Student: The target's only tryptophan sits on a loop, with several binder side chains gathered around it. The target is a DUF3368 domain-containing protein from Methanomicrobiales, and its partner is an 88-residue minibinder.

The target sequence is: MVTRGGFLFGADDVRSASWISVVPVQNRTAVDALYVNIDRGEAEAIILAKEEDALLIIDDKDGRDAALAVNLQITGTIGILLTAAEGGLLNFREDFRALREAGFRISEKEYQKILDLSGF

The starting binder is: RPARLVWRTAYDDPDLSDEALRELLRRDREAVRRAAAQPPPKFVLALGGGTFYALLNPPSDGPRENLEYLARLVRIIIAWKREAARRQ

Structure prediction before any mutation:
């Protein structure tokens, strides 16, 4: 069992998956410039995504706004869910419920709207 | 839960009309489709609270394999959020 950042879940999956890596951000000055209204981890993720020319998966409204201001390509967790469900690889309603039960913060009203709009 | 720190996902924005939410979902889905079509796809995951982010470089053996990596990613996100919720 390996811990990282004080958490234990997913550590075995993360360690055993060759396609997942924890990579330090090189441009610390750019991180500091973004660290105004978003948490530091989100600022680091934005700069890493720019350095790697990667799609950033980010759900926080302020973090998404910051990423868009620097012309980054972004998506959110629900975008990943929708695309995987379209491919038949998960059940959208079941996994969205599991995500919300795990602490994905969304009001009951917006949760129901997304279910309705998803078509699943 | 402590009162009223209103950190919200972009999906839970009371100022979004139904049309704006539909467009947000469409854009997010399309961004994923586009990234997953590139060999190899490359993502950065940012999990809330800033305690974890990771570079994701799934190997690409074709469109179905790319979708299988997305399903694994969903399960990882759910597991991570469960662990974070238990610590709060």
């Amino acid at each position: 069992m390996v811990t990282r950042g004080g958490f234990l879940f997913g550590a075995d999956d993360v360690r055993s998956a060759s396609w997942i890596s924890v990579v330090p951000v090189q441009n610390r000055t750019a991180v500091d410039a973004l660290y105004v209204n978003i948490d530091r981890g989100e600022a680091e993720a934005i700069i890493l995504a720019k350095e790697e020319d990667a799609l950033l998966i980010i759900d926080d409204k302020d973090g998404r706004d910051a990423a868009l201001a620097v012309n980054l390509q972004i998506t959110g967790t629900i975008g990943i869910l929708l695309t995987a469900a379209e491919g038949g690889l998960l059940n959208f309603r079941e996994d969205f419920r599991a995500l919300r039960e795990a602490g994905f913060r969304i009001s009951e009203k917006e949760y129901q709207k997304i279910l309705d709009l998803s078509g699943f | 839960r402590p009162a009223r720190l209103v950190w919200r996902t972009a999906y839970d924005d009371p100022d979004l009309s139904d049309e704006a939410l539909r467009e947000l979902l469409r854009r997010d889905r399309e961004a994923v489709r586009r990234a997953a079509a590139q060999p190899p796809p490359k993502f950065v995951l940012a999990l809330g609270g800033g305690t974890f982010y990771a570079l994701l470089n799934p190997p690409s053996d074709g469109p179905r394999e790319n979708l299988e990596y997305l399903a694994r990613l969903v399960r990882i996100i759910i597991a991570w959020k469960r662990e974070a919720a238990r610590r709060q």

How do we judge a change?

Tutor: Each candidate is built on the best design so far, the baseline, and compared with it. All structures and effects on binding here are computed predictions, not laboratory measurements.

Student: What does L56M do to binding?

Tutor: It is neutral, with predicted binding unaltered. In the binder's second strand, methionine rests against the target's Trp19 and Ile20 just as leucine does, so either hydrophobic side chain seems adequate. A salt bridge appears between binder Arg75 and target Asp95, but the baseline stays.

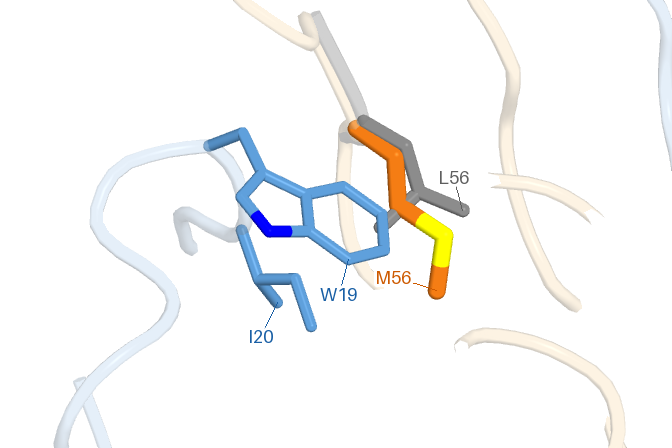
L56M beside target Trp19 and Ile20, with the old side chain gray, the new one orange and target residues blue. Each close-up shows one of several predicted models, with close polar atoms joined by dashes; a bond that most other predictions lack is treated as absent in the text.

Student: Does R33Y with R82E raise binding?

Tutor: It doesn't; predicted binding is flat. In the first helix, binder Tyr33 trades arginine's salt bridge to target Glu86 for a hydrogen bond, and lies against Glu86 and Thr83. In the second helix, binder position 82 touches target Ala102 with either charge. The trades may balance, and neither change is kept.

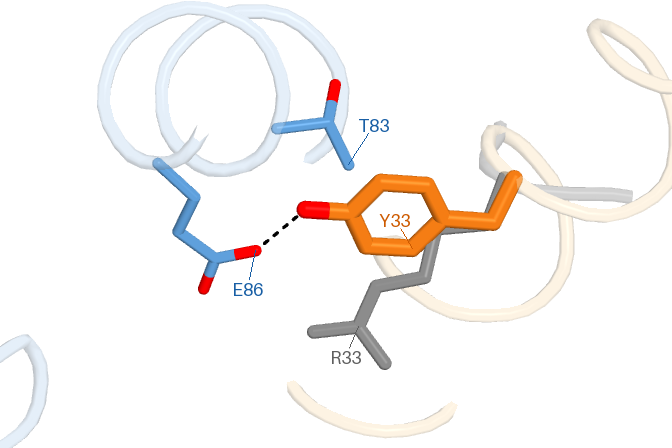
R33Y with target Thr83 and Glu86.

Student: Would a candidate with R8H and L55F outcompete the baseline?

Tutor: Plausibly not; they look evenly matched in the prediction. Binder loop position 8 bonds to target Lys61 through its backbone, which histidine preserves. In the second strand, binder Phe55 meets the target's Trp19 and Ile20, giving up leucine's backbone bond to Ser21 and contacts with Val23 and Glu52.

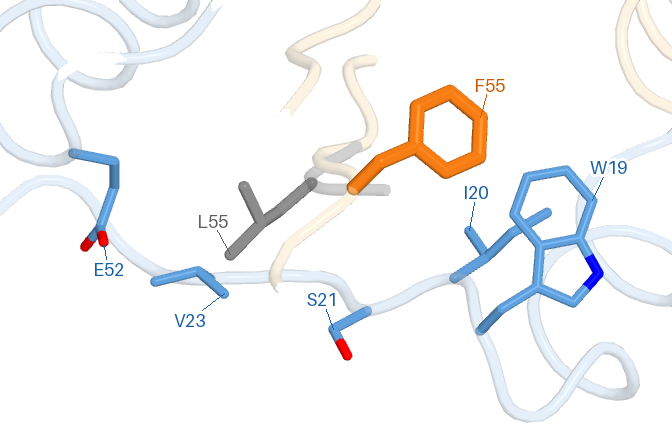
L55F with target Trp19, Ile20, Ser21, Val23 and Glu52.

Student: How would you characterise D12A with L56R?

Tutor: As neutral: modelled binding holds steady. Shortening binder loop residue Asp12 removes its hydrogen bonds to target Ser107. Binder Arg56 exchanges packing against the target's Trp19 and Ile20 for a backbone bond to Trp19, contact with Val23 and a salt bridge to Glu52. A gain could be masking a loss, but the pair doesn't separate them.

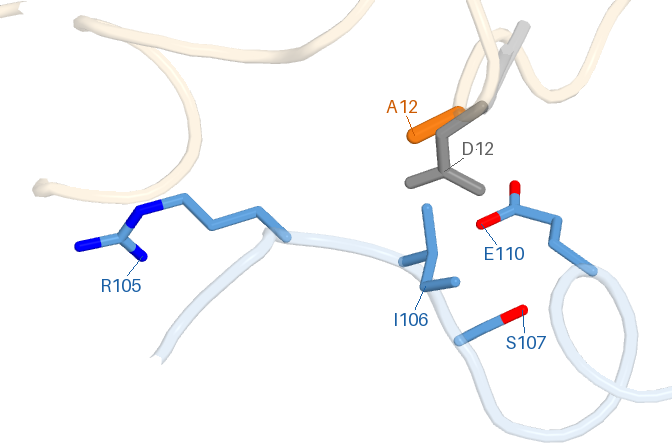
D12A with target Arg105, Ile106, Ser107 and Glu110.

Student: Does R87M strengthen binding?

Tutor: No, computed binding stays level. Near the end of the second helix, binder Arg87 only grazes target Leu8, and methionine finds no lasting partner. The position seems too peripheral for this swap to matter.

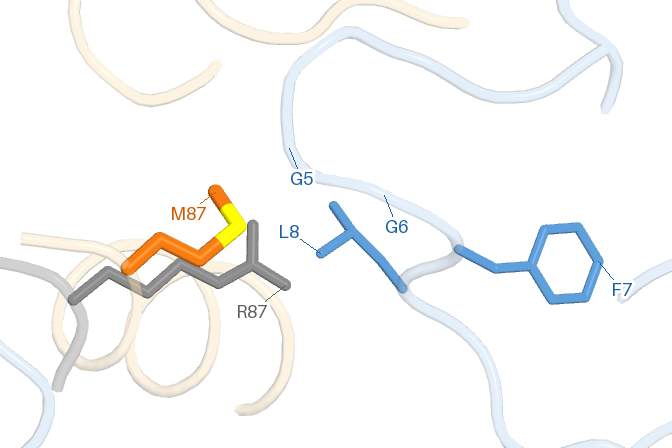
R87M near target Gly5, Gly6, Phe7 and Leu8.

Student: Would A85L beat the baseline to the target?

Tutor: Probably not; a tie is predicted. In the second helix, binder Leu85 settles against target Ala102, which alanine hardly reaches, while binder Lys81 loses contact with target Phe104. Added hydrophobic bulk brings no evident advantage.

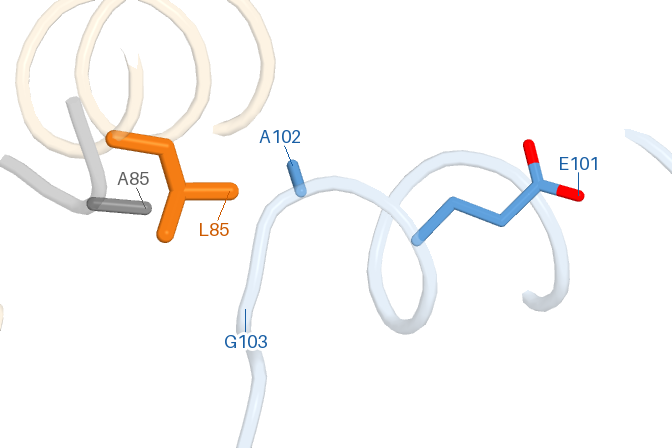
A85L with target Glu101, Ala102 and Gly103.

Student: What is the effect of V32L?

Tutor: Neutral, with binding expected to stay much the same. In the first helix, binder Val32 nestles among target Thr75, Gly79, Ile80 and Thr83, and the longer leucine keeps all but Gly79. The binder's opening loop also changes its hold: Trp7 gains contacts, while Arg8 loses its backbone bond to target Lys61. The starting design remains the baseline.

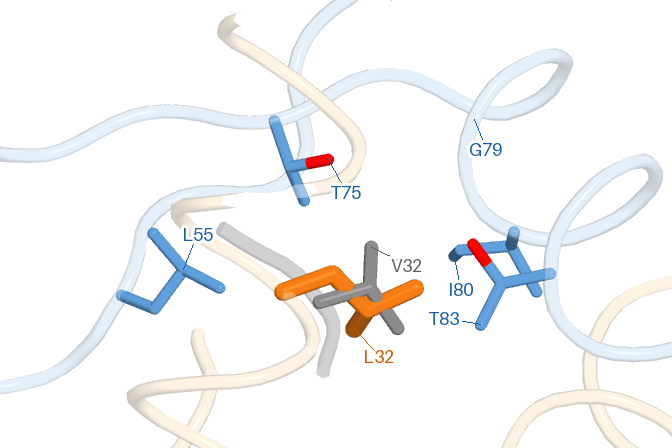
V32L with target Leu55, Thr75, Gly79, Ile80 and Thr83.

Student: Does A85R raise binding?

Tutor: It does in the prediction, and this becomes the baseline. The local contacts explain little, since binder Arg85 only brushes target Glu101, Ala102 and Gly103. Elsewhere, binder Arg4 gains salt bridges to target Glu42 and Asp60, and binder Tyr53 reaches target Gly41. A positive charge may suit the carboxyl end of the target helix carrying Glu101, which would fit leucine's lack of benefit.

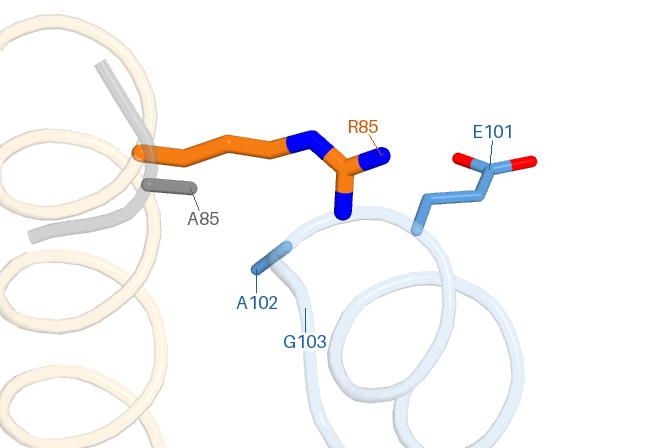
A85R with target Glu101, Ala102 and Gly103.

Student: Would A35L outcompete this baseline?

Tutor: Plausibly not; they are modelled as an even match. In the first helix, binder position 35 leans on target Leu55 with either side chain, so the extra bulk finds no new partner. Meanwhile binder Asp28 and Lys42 lose hydrogen bonds to the backbones of target Gly76 and Leu55, respectively. Alanine stays.

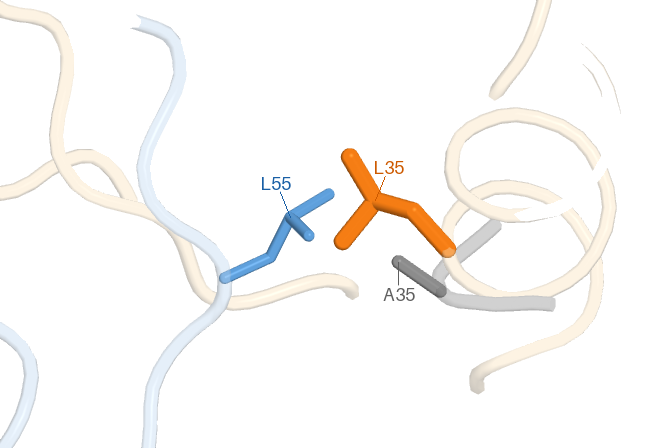
A35L with target Leu55.

Student: How does Y53K affect binding?

Tutor: It is neutral, leaving computed binding where it is. In the second strand, binder Tyr53 spreads over target Gly41, Glu44, Ala45 and Leu48 and hydrogen-bonds to Glu44. Lysine covers only Glu44 and Ala45 but forms a salt bridge with that glutamate. Charge pairing may make up for the smaller footprint, and tyrosine is retained.

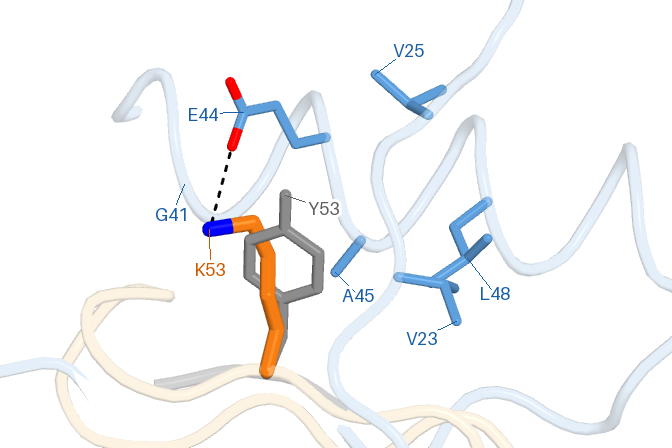
Y53K with target Val23, Val25, Gly41, Glu44, Ala45 and Leu48.

Student: Does R85G increase binding?

Tutor: It doesn't; it lowers predicted binding, so arginine stays. Binder Gly85 loses even the light touch on target Glu101, Ala102 and Gly103, and binder Arg4 loses salt bridges to target Asp39, Glu42 and Asp60. This fits a benefit from positive charge at position 85, though glycine's flexibility could also loosen the helix.

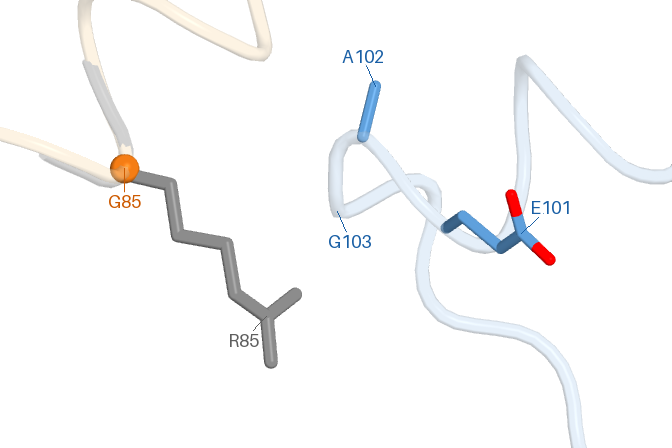
R85G with target Glu101, Ala102 and Gly103.

Student: Would R34Q with V44Q outcompete the baseline?

Tutor: No, on the prediction it would plausibly lose, and both changes are dropped. In the first helix, binder Gln34 gives up arginine's faint contact with target Gln73. In the first strand, binder Gln44 keeps valine's backbone bonds to target Leu55 and Ile57, and still sits among target Ala45, Leu48, Ala49 and Leu56. Burying a polar amide in that hydrophobic pocket is a likely cost, but neither change is tested alone, and binder Arg4 also loses its salt bridges.

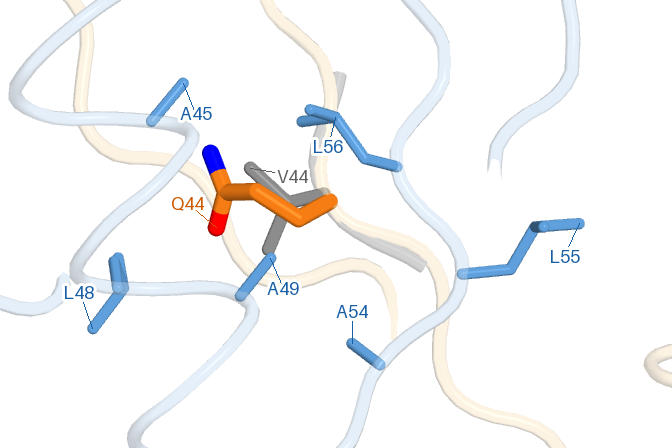
V44Q with target Ala45, Leu48, Ala49, Ala54, Leu55 and Leu56.

Student: How would you describe A31Q with K81Y?

Tutor: Favourable: modelled binding improves, and both join A85R in the baseline. In the first helix, where alanine scarcely reaches the target, binder Gln31 lies against target Leu55, Gln73 and Ile74 and hydrogen-bonds to Gln73. In the second helix, binder Tyr81 keeps lysine's contacts with target Leu99, Ala102 and Phe104 and adds Gly103. An aromatic ring may suit that nonpolar patch better than a charge, although neither change can be credited alone. Binder Arg4 loses its bridges to target Glu42 and Asp60 here too, so they don't appear essential.

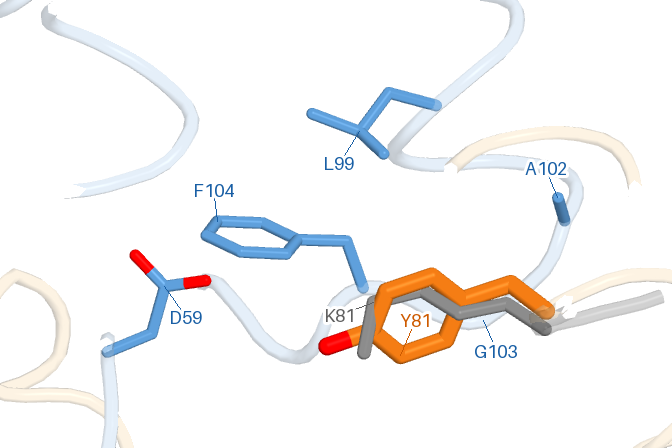
K81Y with target Asp59, Leu99, Ala102, Gly103 and Phe104.

Student: Does T9S strengthen binding?

Tutor: It doesn't; expected binding is flat. Binder loop residue Thr9 rests on target Asp59 and Phe104 and bonds to the backbone of target Arg105. Serine, a methyl group smaller, only skims them. New contacts from binder Trp7 and Arg8 around target Asp59 and Asp60 may compensate. Threonine stays.

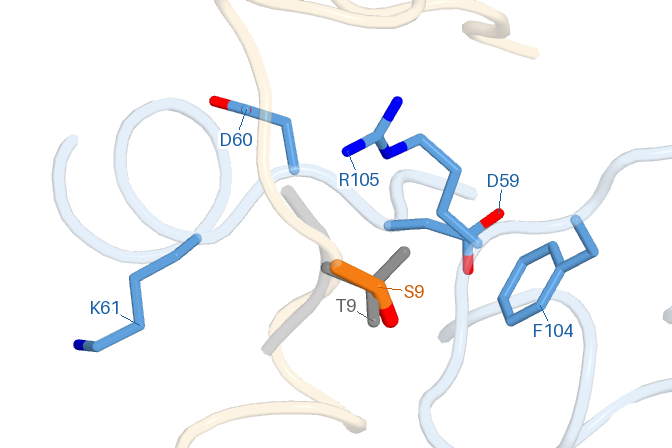
T9S with target Asp59, Asp60, Lys61, Phe104 and Arg105.

Student: Would A46T with P58I win the target from the baseline?

Tutor: Probably not; the prediction puts them level. In the first strand, binder Thr46 keeps alanine's backbone pairing with target Ile57 and adds a hydrogen bond there, but loses contact with target Ile58. Binder loop position 58 lies against target Trp19 as either proline or isoleucine. Neither change is carried forward.

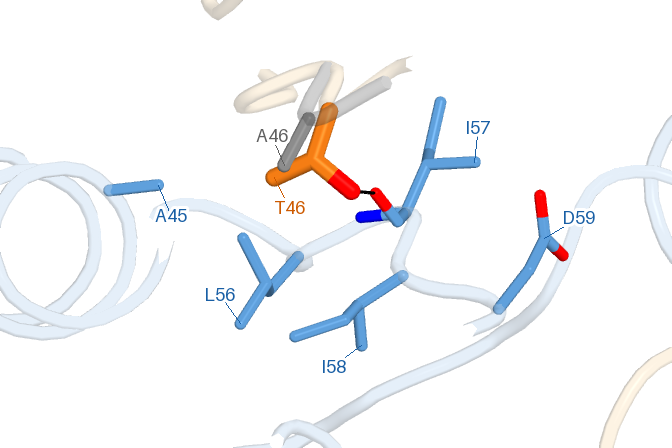
A46T with target Ala45, Leu56, Ile57, Ile58 and Asp59.

Student: What do S60G and R72E do together?

Tutor: They are neutral, with computed binding unaltered, and are set aside. Binder loop position 60 has no consistent target partner before or after. In the second helix, binder Glu72 rests on target Trp19, which arginine only grazes. Another contact on that already well-covered ring may add little.

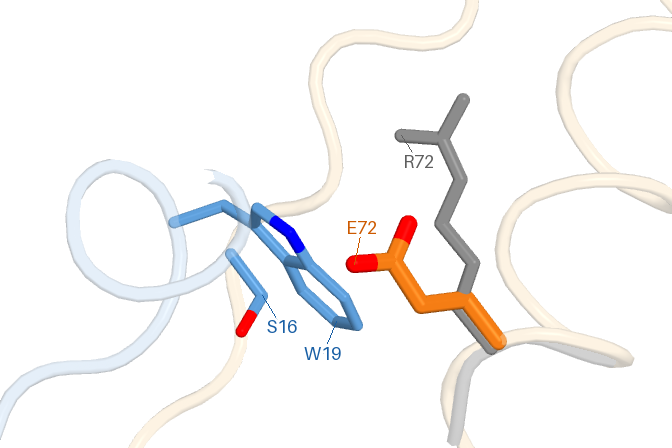
R72E with target Ser16 and Trp19.

Student: Does P58I raise binding by itself?

Tutor: No, predicted binding holds level, and proline stays. Binder Ile58 takes over the contact with target Trp19, as it does alongside A46T. The tryptophan seems to accept either nonpolar neighbour, without needing proline's rigid ring.

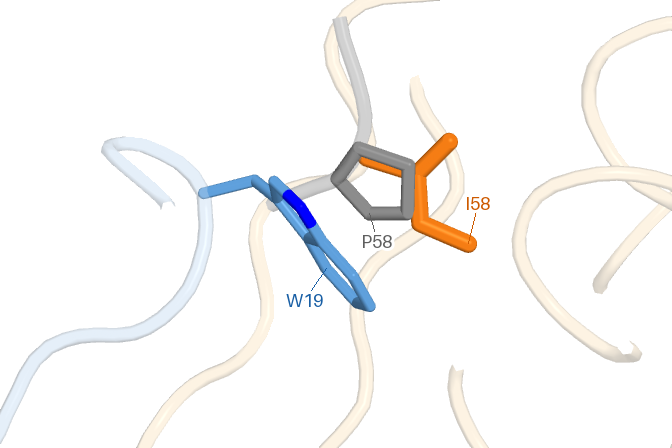
P58I with target Trp19.

Student: Which design comes out best overall?

Tutor: The one carrying A31Q, K81Y and A85R, which is predicted to bind better than the start. Its interface is modelled with confidence, and there binder Arg85 hydrogen-bonds to the backbone of target Glu101.

Its sequence is: RPARLVWRTAYDDPDLSDEALRELLRRDREQVRRAAAQPPPKFVLALGGGTFYALLNPPSDGPRENLEYLARLVRIIIAWYREARRRQ

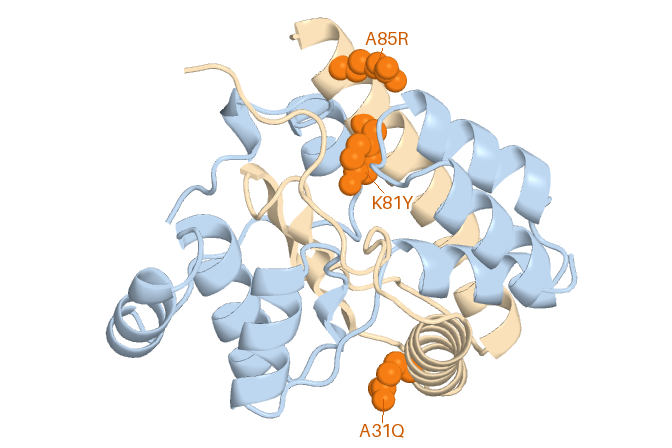
The whole final complex, with the target pale blue, the binder pale orange and the side chains that differ from the start as orange spheres.

Student: So what does this target want from a binder?

Tutor: The predictions favour a broad hydrophobic interface aligned by backbone bonds. Binder Lys42, Val44 and Ala46 pair with the target strand from Leu55 to Ile57. Binder Tyr11, Leu21 and Leu25 cover the patch around target Ile78, Ile114 and Leu117, while binder Val32, Leu70, Leu73 and Val74 surround target Ile80. Binder Asp18 and Asp28 meet the positive charges of target Lys113 and Arg64, and binder Arg29 meets target Glu86. Most of those positions are never varied, so their importance is inferred from contacts.

On that frame, the predictions favour arginine at binder position 85, and a hydrogen-bonding glutamine at 31 together with an aromatic tyrosine at 81. They tolerate several side chains around target Trp19 and give no reward for leucine at binder positions 32 or 35. They argue against glycine at 85 and against the paired glutamines at 34 and 44, so keeping position 44 hydrophobic looks the safer choice.